# Design review: a minibinder against a bacterial serine/threonine kinase

The surface covered by the binder was a patch of helices and loops on a non-specific serine/threonine protein kinase from Gammaproteobacteria. It mixed acidic side chains with small polar residues and a few hydrophobic ones.

Target sequence: MEKAETNLLEAIESGMSVEEKIMAVRQIIKGVKTIHDNDYVHRDLKPANILKYSDGRYKISDFGLVKDLNHVRAEVKTRFQPNGMGTDGYRAPEITESGLFSKQSDIYAIGGIINDIYSKNFTHKLKKVISKCREHWPEDRYADANELLIDFCKAMEVTP

Starting binder sequence: MTLIMEPADSARAEIALRHLRLAAERLAGSPEGRELLRRYAALRGYEVTFDDEENVIRITRLPQ

This is the structural model for those sequences.
Amino acid sequence: MEKAETNLLEAIESGMSVEEKIMAVRQIIKGVKTIHDNDYVHRDLKPANILKYSDGRYKISDFGLVKDLNHVRAEVKTRFQPNGMGTDGYRAPEITESGLFSKQSDIYAIGGIINDIYSKNFTHKLKKVISKCREHWPEDRYADANELLIDFCKAMEVTP
Amino acid sequence: MTLIMEPADSARAEIALRHLRLAAERLAGSPEGRELLRRYAALRGYEVTFDDEENVIRITRLPQ
């Protein structure tokens, strides 16, 4: 197993170039697409779980993957709280409300990651992408990671 | 209790109904949970009814 040099949390804190931000986001979304295409959900996407290697590549940690058998998985038993109590920048409301993890909750977390990479300093087009990732209801978010990738790349005027 | 849901007629409905199924499993065991489930479903365009005689929960699409 190749050893990571650091993680995205540390990269954000140290400063990232414009080109590195775009590359990191594209690689994160593509990594999540691969996880979802194999019918897994990650459940714990956040900057600390995005590994950075010495060659500059970003990869998602495989820790915590759960097989999605066409069901929303309830891996955490929490009391239902419709007001989203306990929600952070990466945990979708339905996780804190009902303990429900899905591909759509992973997409929510990606929205939080993009928000942090750009430190809330983003164009109107990128803000729309982040906002759609973080829609309150899962069915109002991107349906899959490929749809998200296309919109992100369109917003940043790069190819997918 | 047995959960009965109308079939999804779109990808959006399929996602919503998957989430409502699991919410029902967590909430339907108490009167307070049932009220929360009913309101949660209504915000997403669905009605929830509880038939204790038949031991059934029904989730159906609200009329347009």

Nothing was measured in an experiment; all structures and outcomes were computational predictions. The binder had 64 residues, so every higher residue number below belongs to the target. A script chose the mutations, and each mutant was built on and compared with the working design, the best so far. The starting binder had no reliably predicted position on the kinase.

## Arg12Pro and His19Arg

The first mutant had proline in place of Arg12 and arginine in place of His19, both in the binder's first helix and without assignable contacts. It ranked lower than the start. Its placement remained uncertain, and proline may have disturbed the helix.

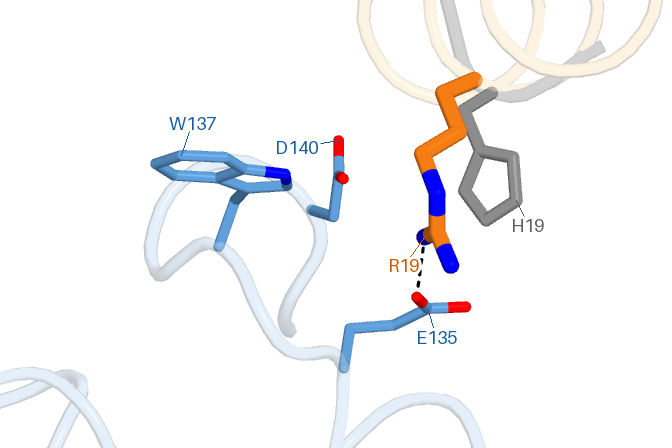
Arginine (orange) in place of His19 (gray), with target Glu135, Trp137 and Asp140 (blue) and the old binder laid onto the new pose. Each close-up shows one of several predicted models, with close polar atoms joined by dashes; the discussion ignores those that don't recur across predictions.

## Arg12Asn and Arg26Trp

Asparagine in place of Arg12 came with tryptophan in place of Arg26, another first-helix residue with no known partner. Predicted binding was weaker. No dependable pose emerged to explain why.

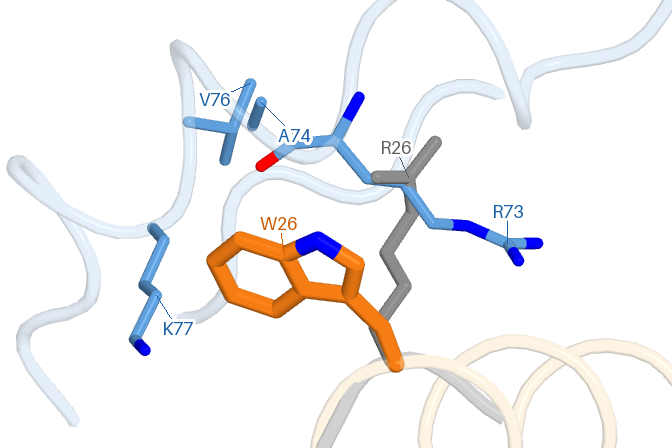
Tryptophan in place of Arg26 near target Arg73, Val76 and Lys77, with the old binder laid onto the new pose.

## Glu6Pro and Ser30Thr

Proline in place of Glu6 and threonine in place of Ser30 altered two loop positions whose contacts were undefined. This mutant was superior by the score and became the working design. Neither new residue kept contact with the kinase, so any benefit was probably indirect, perhaps through loop shape.

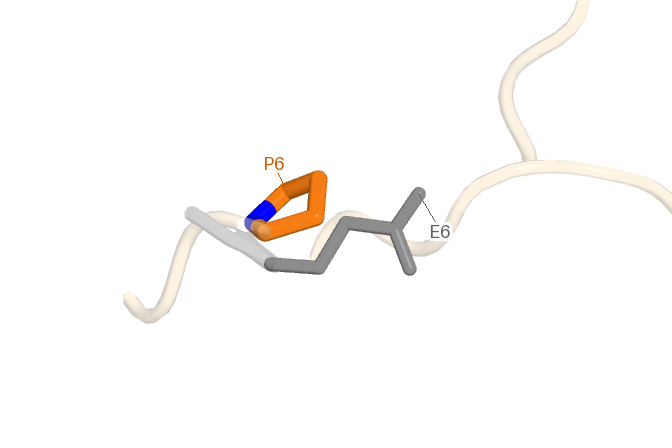
Proline in place of Glu6, with no target residue close enough to draw.

## Arg18Glu and Phe50Ile

Glutamate went in place of Arg18, which grazed target Asn70 from the first helix, and isoleucine in place of Phe50, a second-strand residue with no lasting target contact. Predicted binding was far stronger, and both mutations were kept. Neither new side chain engaged the target, but binder Leu27 now lay against Ser98 and Leu36 against Glu97. The pair may have changed how the binder settled onto the site.

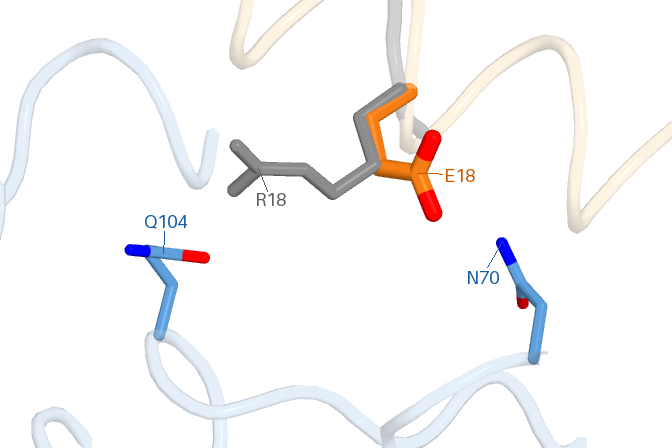
Glutamate in place of Arg18, with target Asn70 and Gln104.

## Tyr40Lys and Arg44Lys

The second helix received lysine in place of both Tyr40 and Arg44. Tyr40 had hydrogen-bonded to target Glu97 and Ser98, Arg44 had formed a salt bridge with Glu139, and both had rested on Trp137. The mutant ranked far lower. It could no longer be placed reliably, suggesting that positive charge alone could not replace the shapes and hydrogen bonds of these side chains.

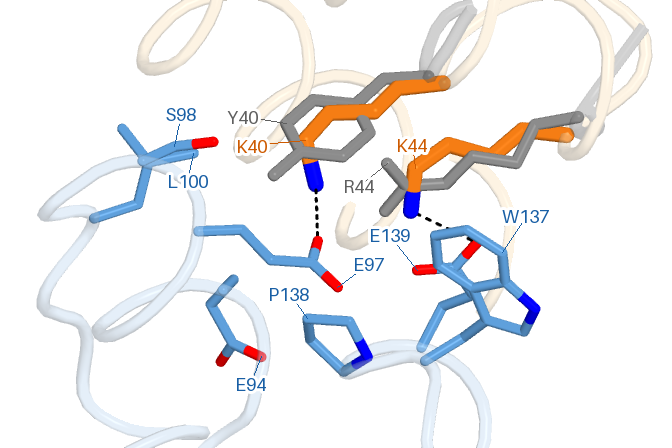
Lysines in place of Tyr40 and Arg44, with target Glu97, Ser98, Trp137 and Glu139.

## Glu35Ala and Leu43Val

In the same helix, alanine in place of Glu35, which had no regular target partner, accompanied valine in place of Leu43, which leaned on target Trp137. The result was a far better predicted binder and was carried forward. Val43 retained the Trp137 contact, Ala35 stayed off the target, and binder Arg26 gained packing against Gly99. A smaller hydrophobic side chain may have allowed a closer fit, although neither mutation was tested alone.

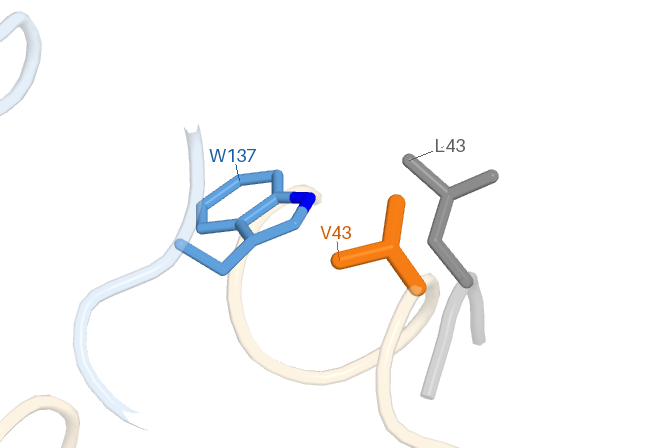
Valine in place of Leu43, beside target Trp137.

## Leu22Phe and Arg44Ala

Phenylalanine in place of Leu22 was paired with alanine in place of Arg44. From the first helix, Leu22 had skimmed target Leu100, Phe101 and Ser102, while Arg44 had engaged Trp137 and Glu139. Predicted binding was much weaker. The pose became uncertain, plausibly because alanine could not form the salt bridge, though the bulkier ring may also have interfered.

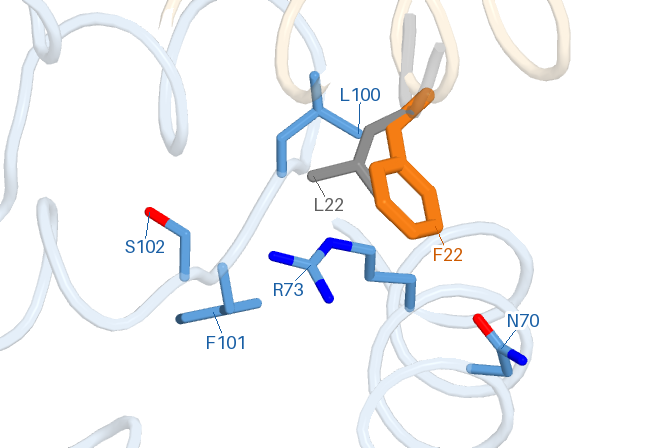
Phenylalanine in place of Leu22, with target Leu100, Phe101 and Ser102.

## His19Phe and Leu36Ile

This mutant carried phenylalanine in place of His19, which nestled among target Glu94, Leu100 and Pro138, and isoleucine in place of second-helix Leu36, which met Glu97. It was far inferior by the score and lacked a trustworthy pose. Losing histidine's polar nitrogens beside Glu94 was one possible cause.

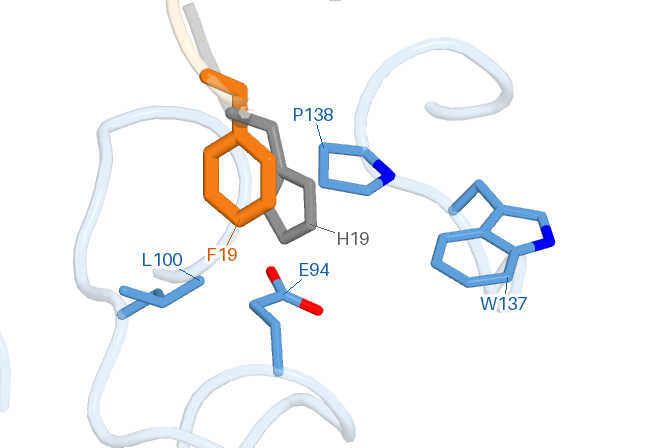
Phenylalanine in place of His19, overlaid on the earlier pose near target Glu94, Leu100 and Pro138.

## Leu27Tyr and Leu36Arg

Tyrosine in place of Leu27 and arginine in place of Leu36 changed the residues lying against target Ser98 and Glu97, respectively. The ranking fell steeply. No clear binding position survived, so the compact leucines may have fitted where larger, more polar side chains could not.

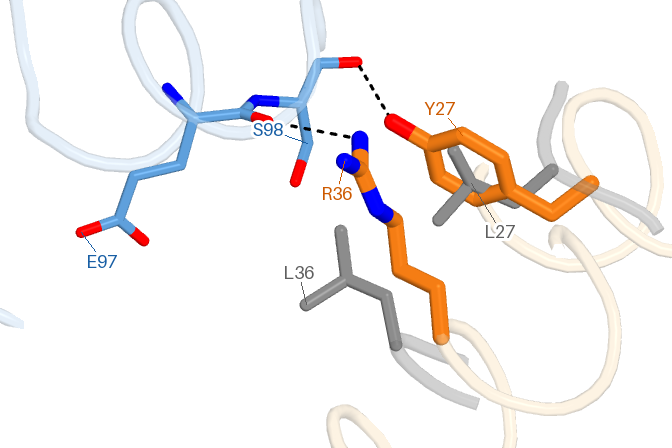
Tyrosine in place of Leu27 and arginine in place of Leu36, with target Glu97 and Ser98.

## Arg26Ile and Arg44Glu

Isoleucine went in place of Arg26, which hydrogen-bonded to the backbone of target Ser98 and lay across Gly99 and Leu100. Glutamate went in place of Arg44, the partner of Trp137 and Glu139. This made a much poorer predicted binder, with no settled pose. Repulsion between Glu44 and Glu139 was a likely contributor.

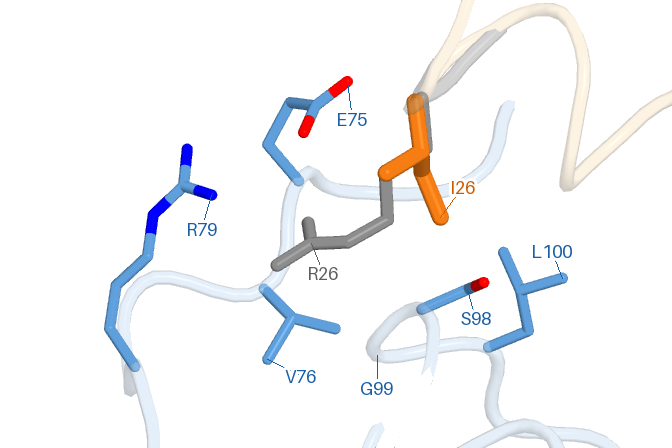
Isoleucine in place of Arg26, overlaid on the earlier pose near target Ser98, Gly99 and Leu100.

## Arg12Asn and Arg26Thr

Asparagine in place of Arg12 was combined with threonine in place of Arg26. Arg12 had touched target Glu139 and formed a salt bridge with Asp140, while Arg26 had covered Ser98 to Leu100. Predicted binding weakened sharply. Placement was unreliable, and the short, neutral replacements probably could not reach the same partners.

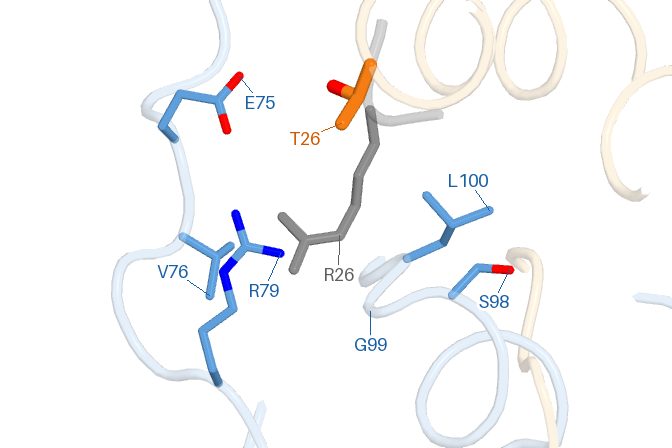
Threonine in place of Arg26, overlaid on the earlier pose near target Ser98, Gly99 and Leu100.

## Glu18Arg and Glu32Ala

Arginine in place of Glu18 and alanine in place of second-helix Glu32 removed two acids that had no persistent target contact. The mutant ranked lower. Arg18 brushed target Gln104, and binder Arg39 gained a salt bridge with Glu97, so the contacts did not explain the decline.

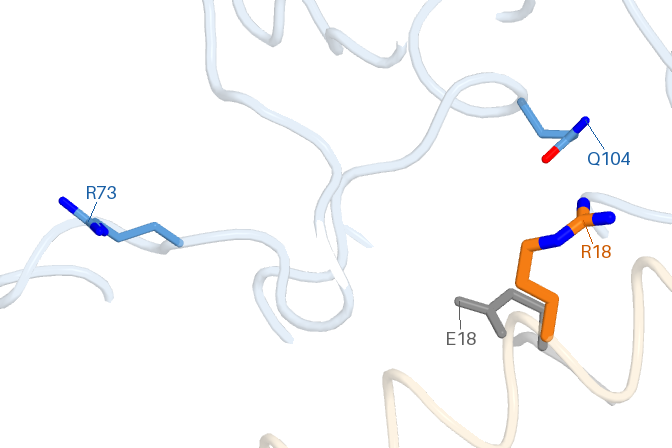
Arginine in place of Glu18, with target Arg73 and Gln104.

## Ile15Thr and Leu22Glu

The first helix took threonine in place of Ile15 and glutamate in place of Leu22. Ile15 had sat against target Gln104, Pro138, Glu139 and Ala143, whereas Leu22 had only grazed Leu100 to Ser102. By the score, the mutant was greatly inferior. Its pose was unresolved, possibly because the polar replacements weakened hydrophobic packing.

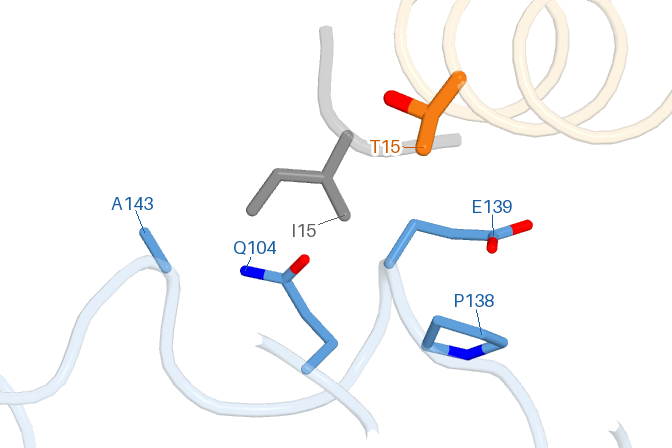
Threonine in place of Ile15, with target Gln104, Pro138, Glu139 and Ala143.

## His19Glu and Leu36Arg

Glutamate in place of His19 and arginine in place of Leu36 introduced charges where the binder had met target Glu94, Leu100, Pro138 and Glu97. A far poorer predicted binder resulted, without a credible pose. Glu19 may have been repelled by Glu94, but Arg36 had also appeared in an earlier large loss.

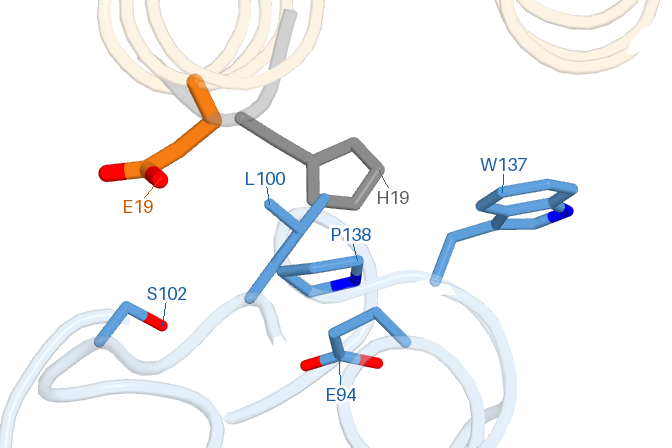
Glutamate in place of His19, overlaid on the earlier pose near target Glu94, Leu100 and Pro138.

## Leu36Ile and Val43Gln

Isoleucine went in place of Leu36, next to target Glu97, and glutamine in place of Val43, next to Trp137. Predicted binding was far weaker. Ile36 made only glancing contact with Ser98, while Gln43 still reached Trp137. Lost packing on Glu97, or a polar amide against the tryptophan ring, could have been responsible.

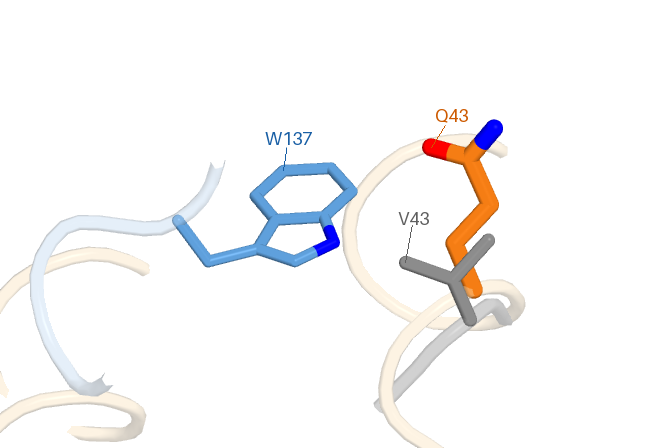
Glutamine in place of Val43, beside target Trp137.

## Leu22Trp and Arg26Ser

Tryptophan in place of Leu22 and serine in place of Arg26 reshaped the face that met target Ser98 to Ser102. The mutant ranked much lower. Trp22 pressed against Asn70, His71, Arg73 and Leu100, but Ser26 scarcely reached Arg73 and Leu100 and lacked the hydrogen bond to Ser98. The added packing apparently did not substitute for the original fit.

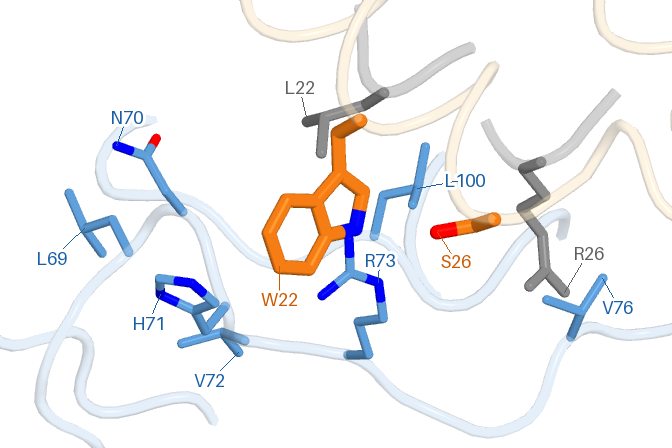
Tryptophan in place of Leu22 and serine in place of Arg26, with target Asn70, His71, Arg73 and Leu100.

## Arg26Phe and Leu36Val

Phenylalanine in place of Arg26, which spanned target Ser98 to Leu100, came with valine in place of Leu36, which contacted Glu97. Predicted binding was essentially unchanged, and the working design was retained. Phe26 rested on Val72 and Leu100, Val36 lightly touched Glu97 and Ser98, and binder Arg39 formed a salt bridge with Glu97. The new interactions may have offset the lost hydrogen bond.

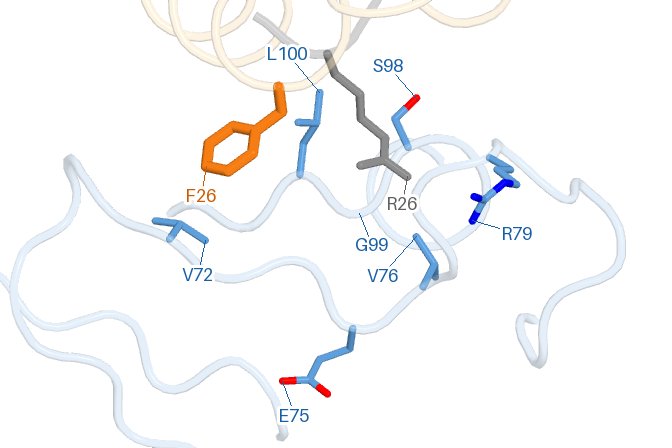
Phenylalanine in place of Arg26, with target Val72, Ser98 and Leu100.

## Arg26Tyr and Leu36Glu

Tyrosine in place of Arg26 and glutamate in place of Leu36 altered those same contacts along target Glu97 to Leu100. This mutant ranked far lower and could not be positioned with confidence. Since an aromatic ring had been tolerated at position 26, repulsion between Glu36 and Glu97 seemed the likelier cause, though tyrosine's hydroxyl could not be excluded.

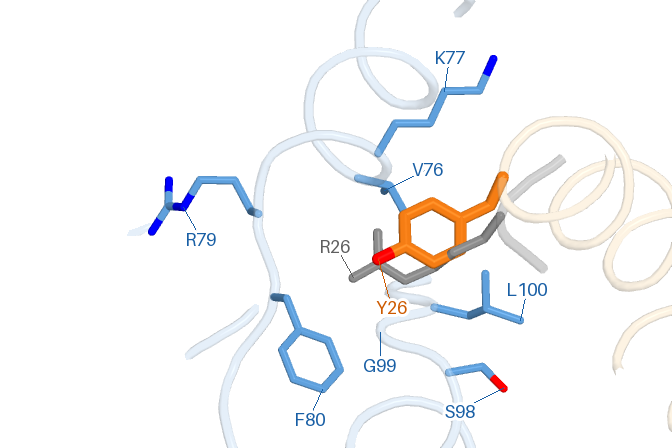
Tyrosine in place of Arg26, with target Val76, Arg79, Ser98 and Leu100.

## The final design and what the target wanted

The best design carried Pro6, Glu18, Thr30, Ala35, Val43 and Ile50. It ranked far above the start and had a confidently predicted interface. Of those six residues, only Val43 consistently touched the kinase, suggesting that positions outside the interface also mattered.

Final binder sequence: MTLIMPPADSARAEIALEHLRLAAERLAGTPEGRALLRRYAAVRGYEVTIDDEENVIRITRLPQ

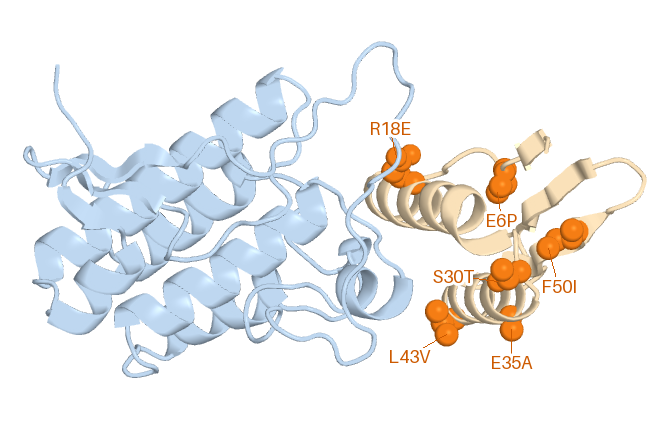
The final complex, with the target pale blue, the binder pale orange and side chains that differ from the start as orange spheres.

The predictions favored two binder helices combining basic side chains with close packing. On the first, Arg12 paired with target Asp140, hydrophobic Ile15 and small Ala16 lay against Glu139, and the polar ring of His19 fitted among Glu94, Leu100 and Pro138. Arg26 and Leu27 met Ser98, although phenylalanine at 26 was tolerated alongside valine at 36. On the second, Leu36 lay against Glu97, Tyr40 hydrogen-bonded to Glu97 and Ser98, and Arg44 paired with Glu139. Tyr40, compact Val43 and Arg44 together covered Trp137.

Because mutations came in pairs, individual preferences remained inferences. The predictions disfavored acids at 19, 36 or 44, which faced target glutamates, as well as polar replacements at 15 or 43, short side chains at 12 or 26, and lysines at 40 and 44. They also favored keeping leucine over aromatic rings at 22 and 27, and over arginine or isoleucine at 36.